Designing a minibinder for an ArsR/SmtB family transcription factor

This site posed the problem of covering a leucine-rich, largely helical surface while accommodating the charged and polar groups around it. The target was an ArsR/SmtB family transcription factor from Actinomycetes, possibly a single domain of it. All structures and binding effects described here came from a prediction model, not from laboratory tests.

Target sequence: MGRHYALVYPCSGTLAEPGRAPVPEALGRLLGPARARVLVLLAAPKSTTHLVALSGQGLGSVGRHLKVLLDSGLVRRRRAGRSVLYYRTPLGDALVAGDTDGRSME

Starting binder, 94 residues: EEEEEEEEEEEAEAFNAILLAMSTEELEELARELIREFRRAIERLIEQGRIRRAYGFGIMFELLVDRFINGDLNRNDLRVLINILRLYIRRMQQ

Computed backbone of the complex, before any changes:
Amino acid sequence: MGRHYALVYPCSGTLAEPGRAPVPEALGRLLGPARARVLVLLAAPKSTTHLVALSGQGLGSVGRHLKVLLDSGLVRRRRAGRSVLYYRTPLGDALVAGDTDGRSME
Amino acid sequence: EEEEEEEEEEEAEAFNAILLAMSTEELEELARELIREFRRAIERLIEQGRIRRAYGFGIMFELLVDRFINGDLNRNDLRVLINILRLYIRRMQQ
């Protein structure tokens, strides 16, 4: 159930709503908004350059976020041909999904 | 046979219900307790000689502690923090 778009843009229900698909404000405050966005974008494997294009952040910034996410166990990487692809671990998925528990998924 | 998965879902639901009922002060105290447990888990990894692994968890530990102390977290933020702390502690026990 990781289909969130509409970035950090909440929808209502009671008060905070899920449609903000995104990293909810809490995750952004806890990890840093830019880093949390990188984590959210990794719902499917992506290269660093793809993440740069999607996030609008600089290459150095994305690289630094990825290093923290790798070291903290939220993300892994693998080689795919000539590219290195990053992807979320189960722990990373749990962090992203945990923030959507309060919204009711449907 | 009862599924461990079903038991985990019930436990998680019950825990989240408890968190929803807690005051900000109660959530802060629980977060502090989990932060201490997180630190002890990292210390155990170091004692076991698993320094690289401890370093990685230490990065998340420092980030979360900084946010807890300096982040002006509301109740929802605190509940998310508590769940993240629990996930990491559980991961380190494996």

The starting binder met the target mainly through helices 3 and 4, which faced the leucines L30, L31, L74, L91 and L95, along with polar R29, D71 and S72. Each step made one swap in the template, meaning the best design up to that point.

1. The variant with G to M at position 56 had lower predicted affinity than the template. G56, in binder helix 3, had only grazed target D71 and S72. Methionine lay against target S72 and G73, but the pose shifted and binder Y88 lost target L74. The added bulk may have pushed the binder out of its fit, and glycine stayed.

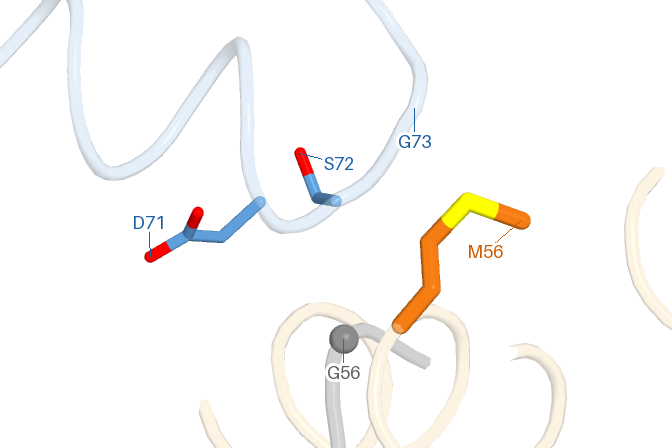
G to M at binder position 56 near target D71, S72 and G73, with the old side chain gray, the new one orange and target residues blue. Dashes in these pictures mark polar contacts in a single prediction; the description keeps to bonds found in a majority of the models.

2. Given L to I at position 63, the model expected improved binding, and this design became the template. The leucine, in helix 3, had rested on target L31, whereas isoleucine lightly brushed L30, L31, R35 and V68. Branching nearer the backbone may have suited this mostly nonpolar patch, although such faint contacts did not clearly explain the gain.

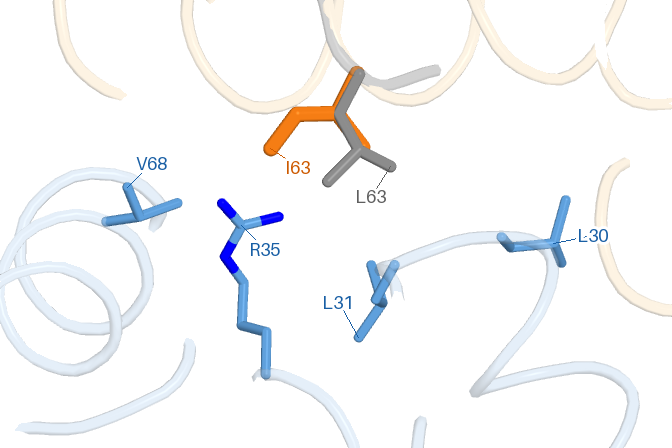
L to I at binder position 63, with target L30, L31, R35 and V68.

3. Swapping I to T at position 59 was predicted to weaken binding sharply. This helix 3 isoleucine had packed against target D71, and threonine reached both D71 and S72. The pose moved, with binder V80 gaining target D99 and binder A12 losing target D101. Despite the polar neighbours, a hydroxyl apparently could not replace the lost hydrocarbon surface. Isoleucine was retained.

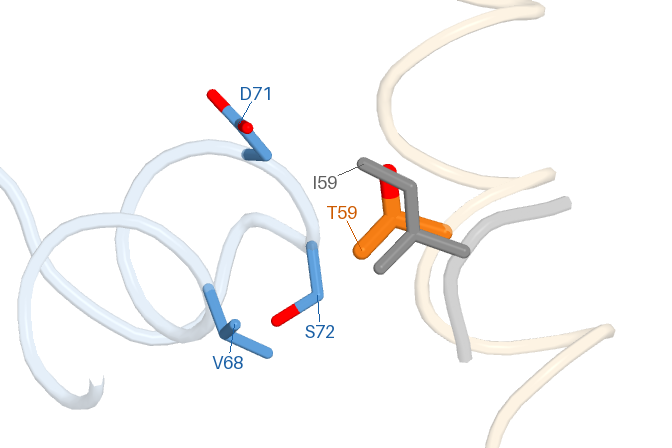
I to T at binder position 59, with target V68, D71 and S72.

4. For E to Y at position 13, predicted affinity was similar to the template's. Neither residue at this helix 1 position held a steady contact with the target, so the aromatic ring had no evident partner. Binder A12 lost its contact with target D101 at no apparent cost. The swap was not kept.

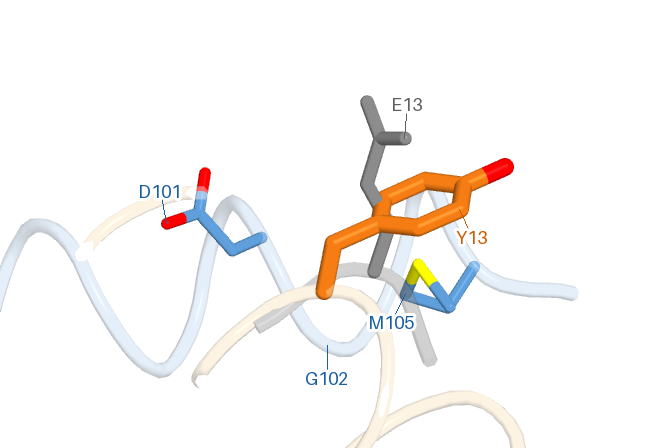
E to Y at binder position 13, with target D101, G102 and M105.

5. With G to L at position 71, the model expected stronger binding, and the swap entered the template. The loop glycine had made no lasting contact, while leucine just reached target R29. The pose shifted, and binder R67 gained hydrogen bonds to the backbone of target R29 and L30, though it also approached the like charge of target R35. Binder A12 lost target D101. Since leucine itself touched so little, the benefit plausibly came from reseating the binder.

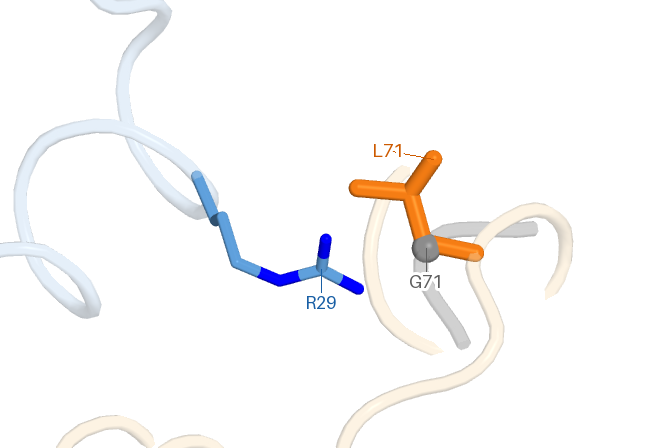
G to L at binder position 71, with target R29.

6. Changing D to E at position 77 left predicted binding about as it was. Both acids, in helix 4, lay against target R29 and formed a salt bridge with it. The longer glutamate also reached target A26, and binder L71 settled onto R29. The charge pair seemed to tolerate either length, and the template kept aspartate.

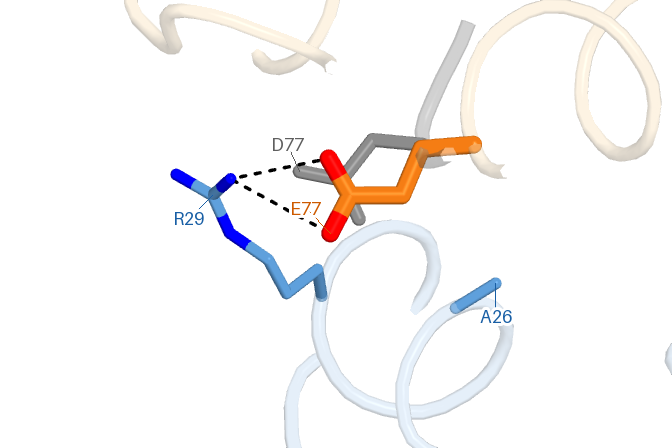
D to E at binder position 77, with target A26 and R29.

7. G to M at position 56, now in the updated template, gave lower predicted affinity. Methionine again replaced glycine's glancing contact with target D71 and S72 by packing on S72 and G73. The pose shifted and binder Y88 again lost target L74, while binder L87 picked up target L91. The repeat supported the idea that space here was limited, and glycine remained.

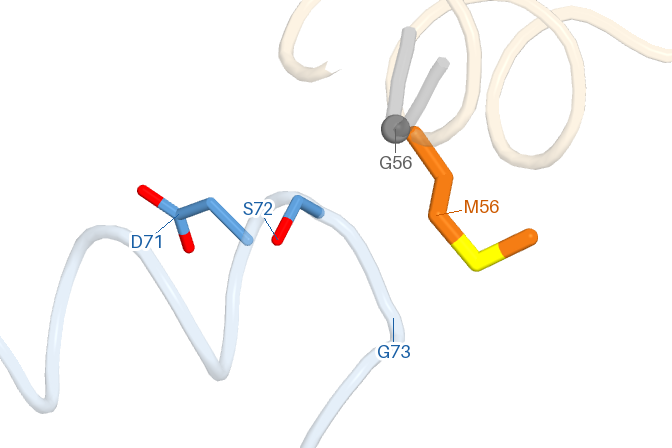
G to M at binder position 56 in the updated template, with target D71, S72 and G73.

8. Given L to V at position 81, the model expected greatly diminished binding. Valine, in helix 4, still met target L30 as leucine had, but the pose changed. Binder M60 lost target L31, binder L73 lost target L30, and binder R91 came near the like charge of target R76. The shorter, beta-branched side chain probably unsettled the surrounding hydrophobic cluster, and it was rejected.

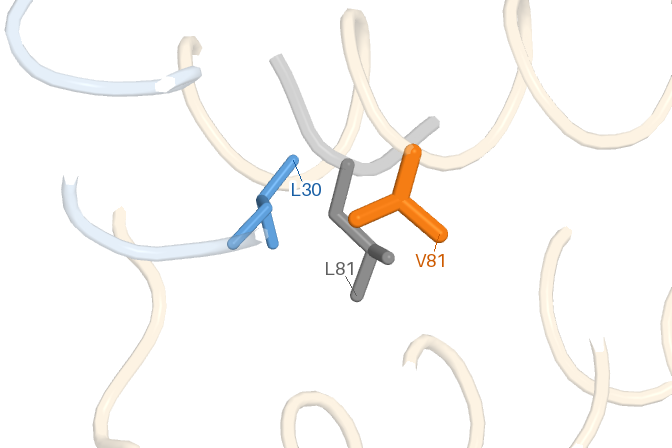
L to V at binder position 81, with target L30.

9. The swap of N to H at position 76 had little effect on predicted binding. Asparagine, in helix 4, had skimmed target A26, and histidine skimmed both A26 and D99. Such marginal contacts suggested that this position lay at the rim of the interface. The template was unchanged.

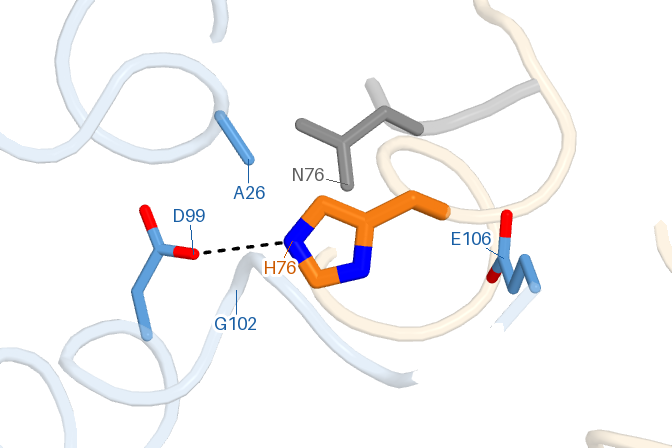
N to H at binder position 76, with target A26, D99, G102 and E106.

10. The variant with R to I at position 67 had far lower predicted affinity. From helix 3, arginine had lain on target L30 and donated hydrogen bonds to the backbone of R29 and L30, close to target R35. Isoleucine yielded no reliable pose, so its contacts could not be read. A short, branched, nonpolar side chain may have been a poor match for that exposed backbone. Arginine stayed.

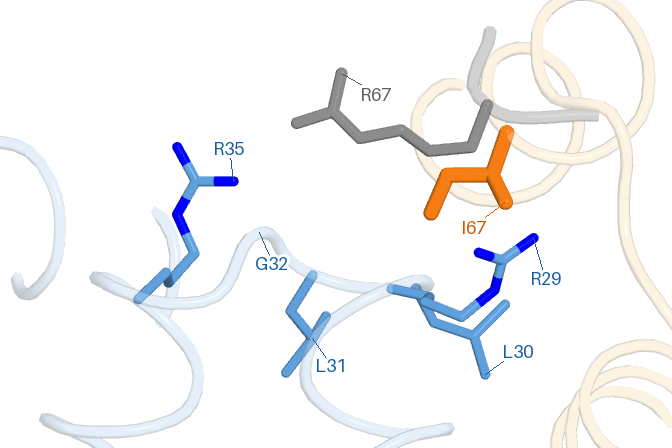
R to I at binder position 67, with target R29, L30, L31, G32 and R35.

11. With L to M at position 81, the model expected essentially unaltered binding. Methionine rested on target L30 just as leucine had. Set beside the valine result, this suggested that the position needed a nonpolar side chain with enough reach, or without branching next to the backbone. Leucine remained in the template.

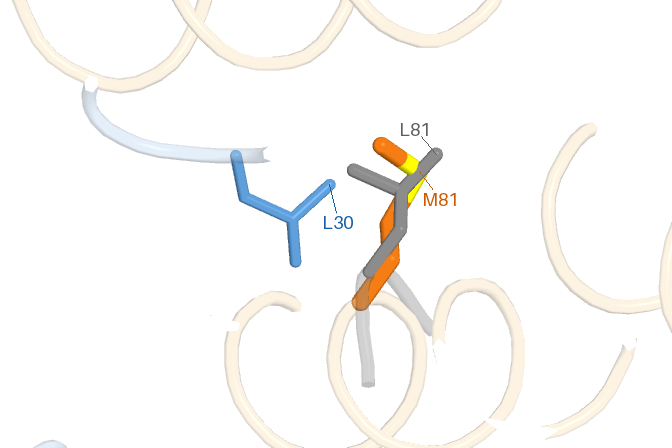
L to M at binder position 81, with target L30.

12. Swapping I to Q at position 84 was predicted to weaken binding severely. Isoleucine, in helix 4, had sat against target L95, and with glutamine the model could not place the binder confidently. A likely cause was the cost of burying a polar amide against a leucine surface that offered it no hydrogen-bond partner. Isoleucine was kept.

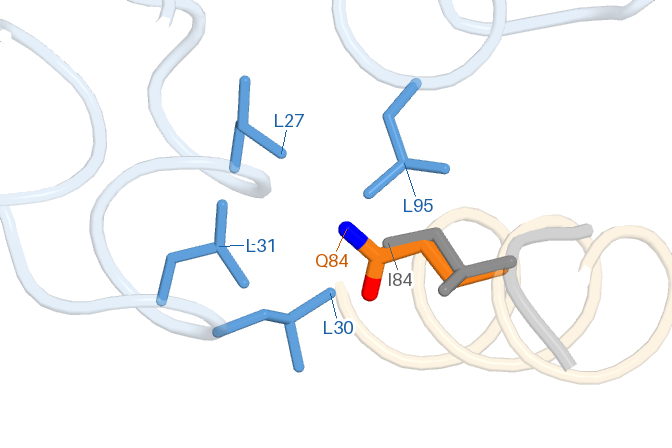
I to Q at binder position 84, with the variant laid onto the earlier pose beside target L27, L30, L31 and L95.

13. For A to L at position 12, predicted affinity was about level with the template's. In this template the helix 1 alanine had no consistent target contact, and leucine found none either. The extra hydrophobic surface seemed to go unused, and the swap was dropped.

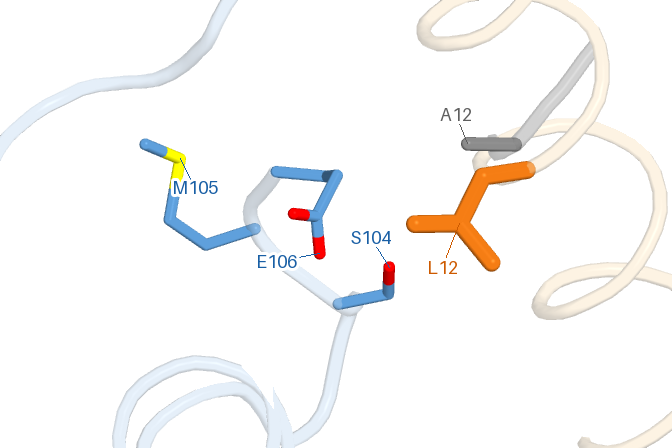
A to L at binder position 12, with the old binder laid onto the new pose near target S104, M105 and E106.

14. Given N to H at position 16, the model expected much the same binding. Neither side chain engaged the target steadily, in keeping with the other helix 1 positions tested. Asparagine stayed.

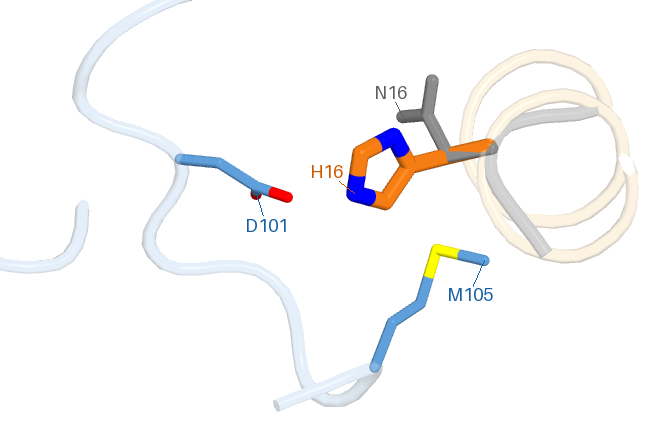
N to H at binder position 16, with the old binder laid onto the new pose near target D101 and M105.

15. Changing R to K at position 67 left predicted binding roughly where it was. Lysine kept the packing on target L30 but lost both the backbone hydrogen bonds and the close approach to target R35. The pose shifted, and binder L71 came to rest on target R29. Those hydrogen bonds were therefore dispensable or offset by the other changes. What lysine shared with arginine, and isoleucine lacked, was a long, flexible chain with a positive tip. The template kept arginine.

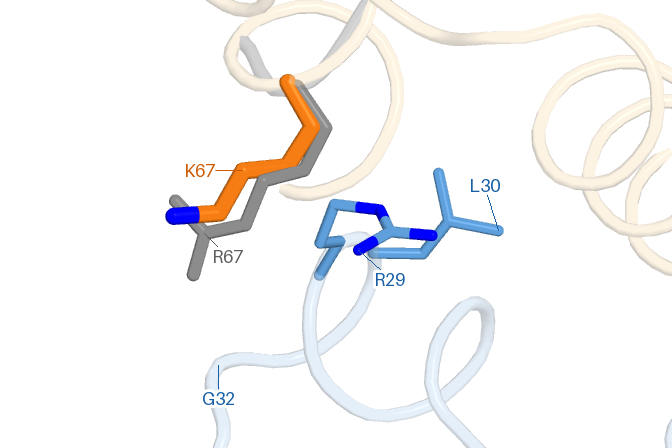
R to K at binder position 67, with the old binder laid onto the new pose beside target R29, L30 and G32.

16. The variant with I to V at position 63 had lower predicted affinity. Isoleucine had lightly touched target L30, R35 and V68, while valine lightly touched L30, L31 and R35. Both are beta-branched, so branching alone was not enough, and isoleucine's extra carbon may have filled the space toward V68. Isoleucine was retained.

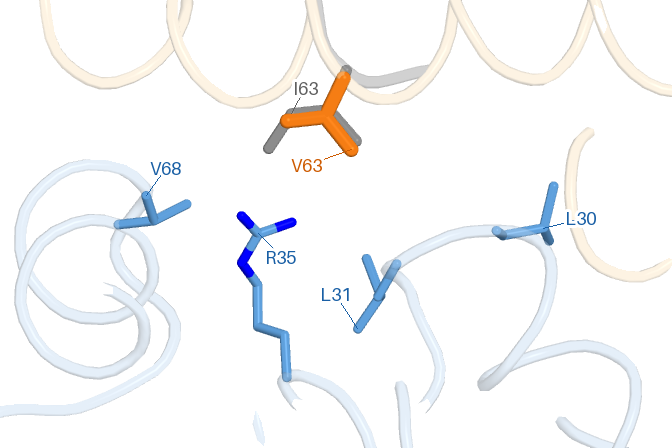
I to V at binder position 63, with target L30, L31, R35 and V68.

17. With L to W at position 87, the model expected diminished binding. Leucine, in helix 4, had packed against target A94. Tryptophan spread over target L91, A94 and L95, the pose shifted, and binder L71 settled on target R29. The large ring may have bought its broader contact at the expense of the overall fit. Leucine stayed.

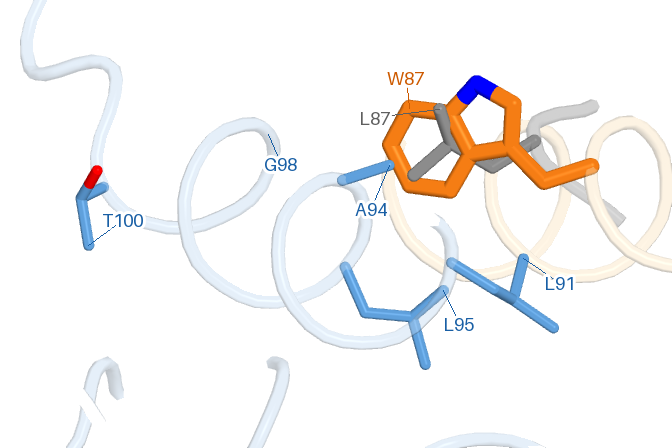
L to W at binder position 87, with target L91, A94, L95, G98 and T100.

The best design overall carried L to I at position 63 and G to L at position 71. Its predicted binding was far better than the starting design's, and its interface was modelled with confidence.

Final binder: EEEEEEEEEEEAEAFNAILLAMSTEELEELARELIREFRRAIERLIEQGRIRRAYGFGIMFEILVDRFINLDLNRNDLRVLINILRLYIRRMQQ

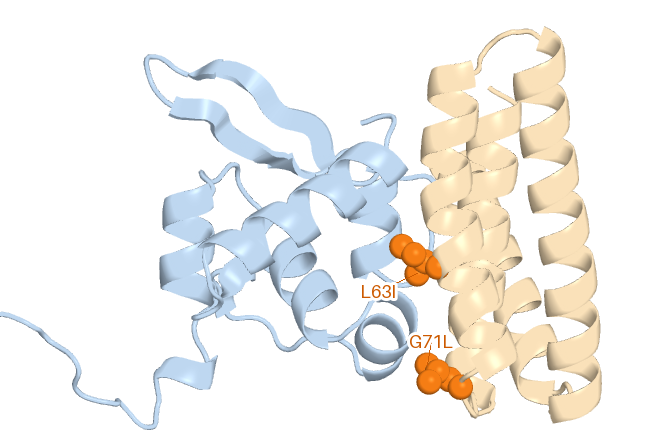
The final complex, with the target pale blue, the binder pale orange and the side chains that differ from the start as orange spheres.

The predictions favored a closely fitted hydrophobic face. Binder L73, V80 and L81 gathered on target L30, binder M60 covered target L31 and S72, and binder I84 and L87 met target L95 and A94, respectively. Binder Y88 lay on target L74 and L91 and hydrogen-bonded to the backbone of S72. Positions 60, 73, 80 and 88 were never varied, so their roles rested on contacts alone.

Among the binder residues tested, the model preferred isoleucine at 59, 63 and 84, leucine or methionine at 81, leucine at 71 and 87, and glycine at 56. At the polar edge, it accepted arginine or lysine at 67 and either acid at 77, opposite target R29. Swaps at 12, 13, 16 and 76 made little difference. The predictions argued against polar replacements at 59 and 84, shortening to valine at 63 or 81, isoleucine at 67, and added bulk at 56 or 87, even when the larger side chain touched more of the target.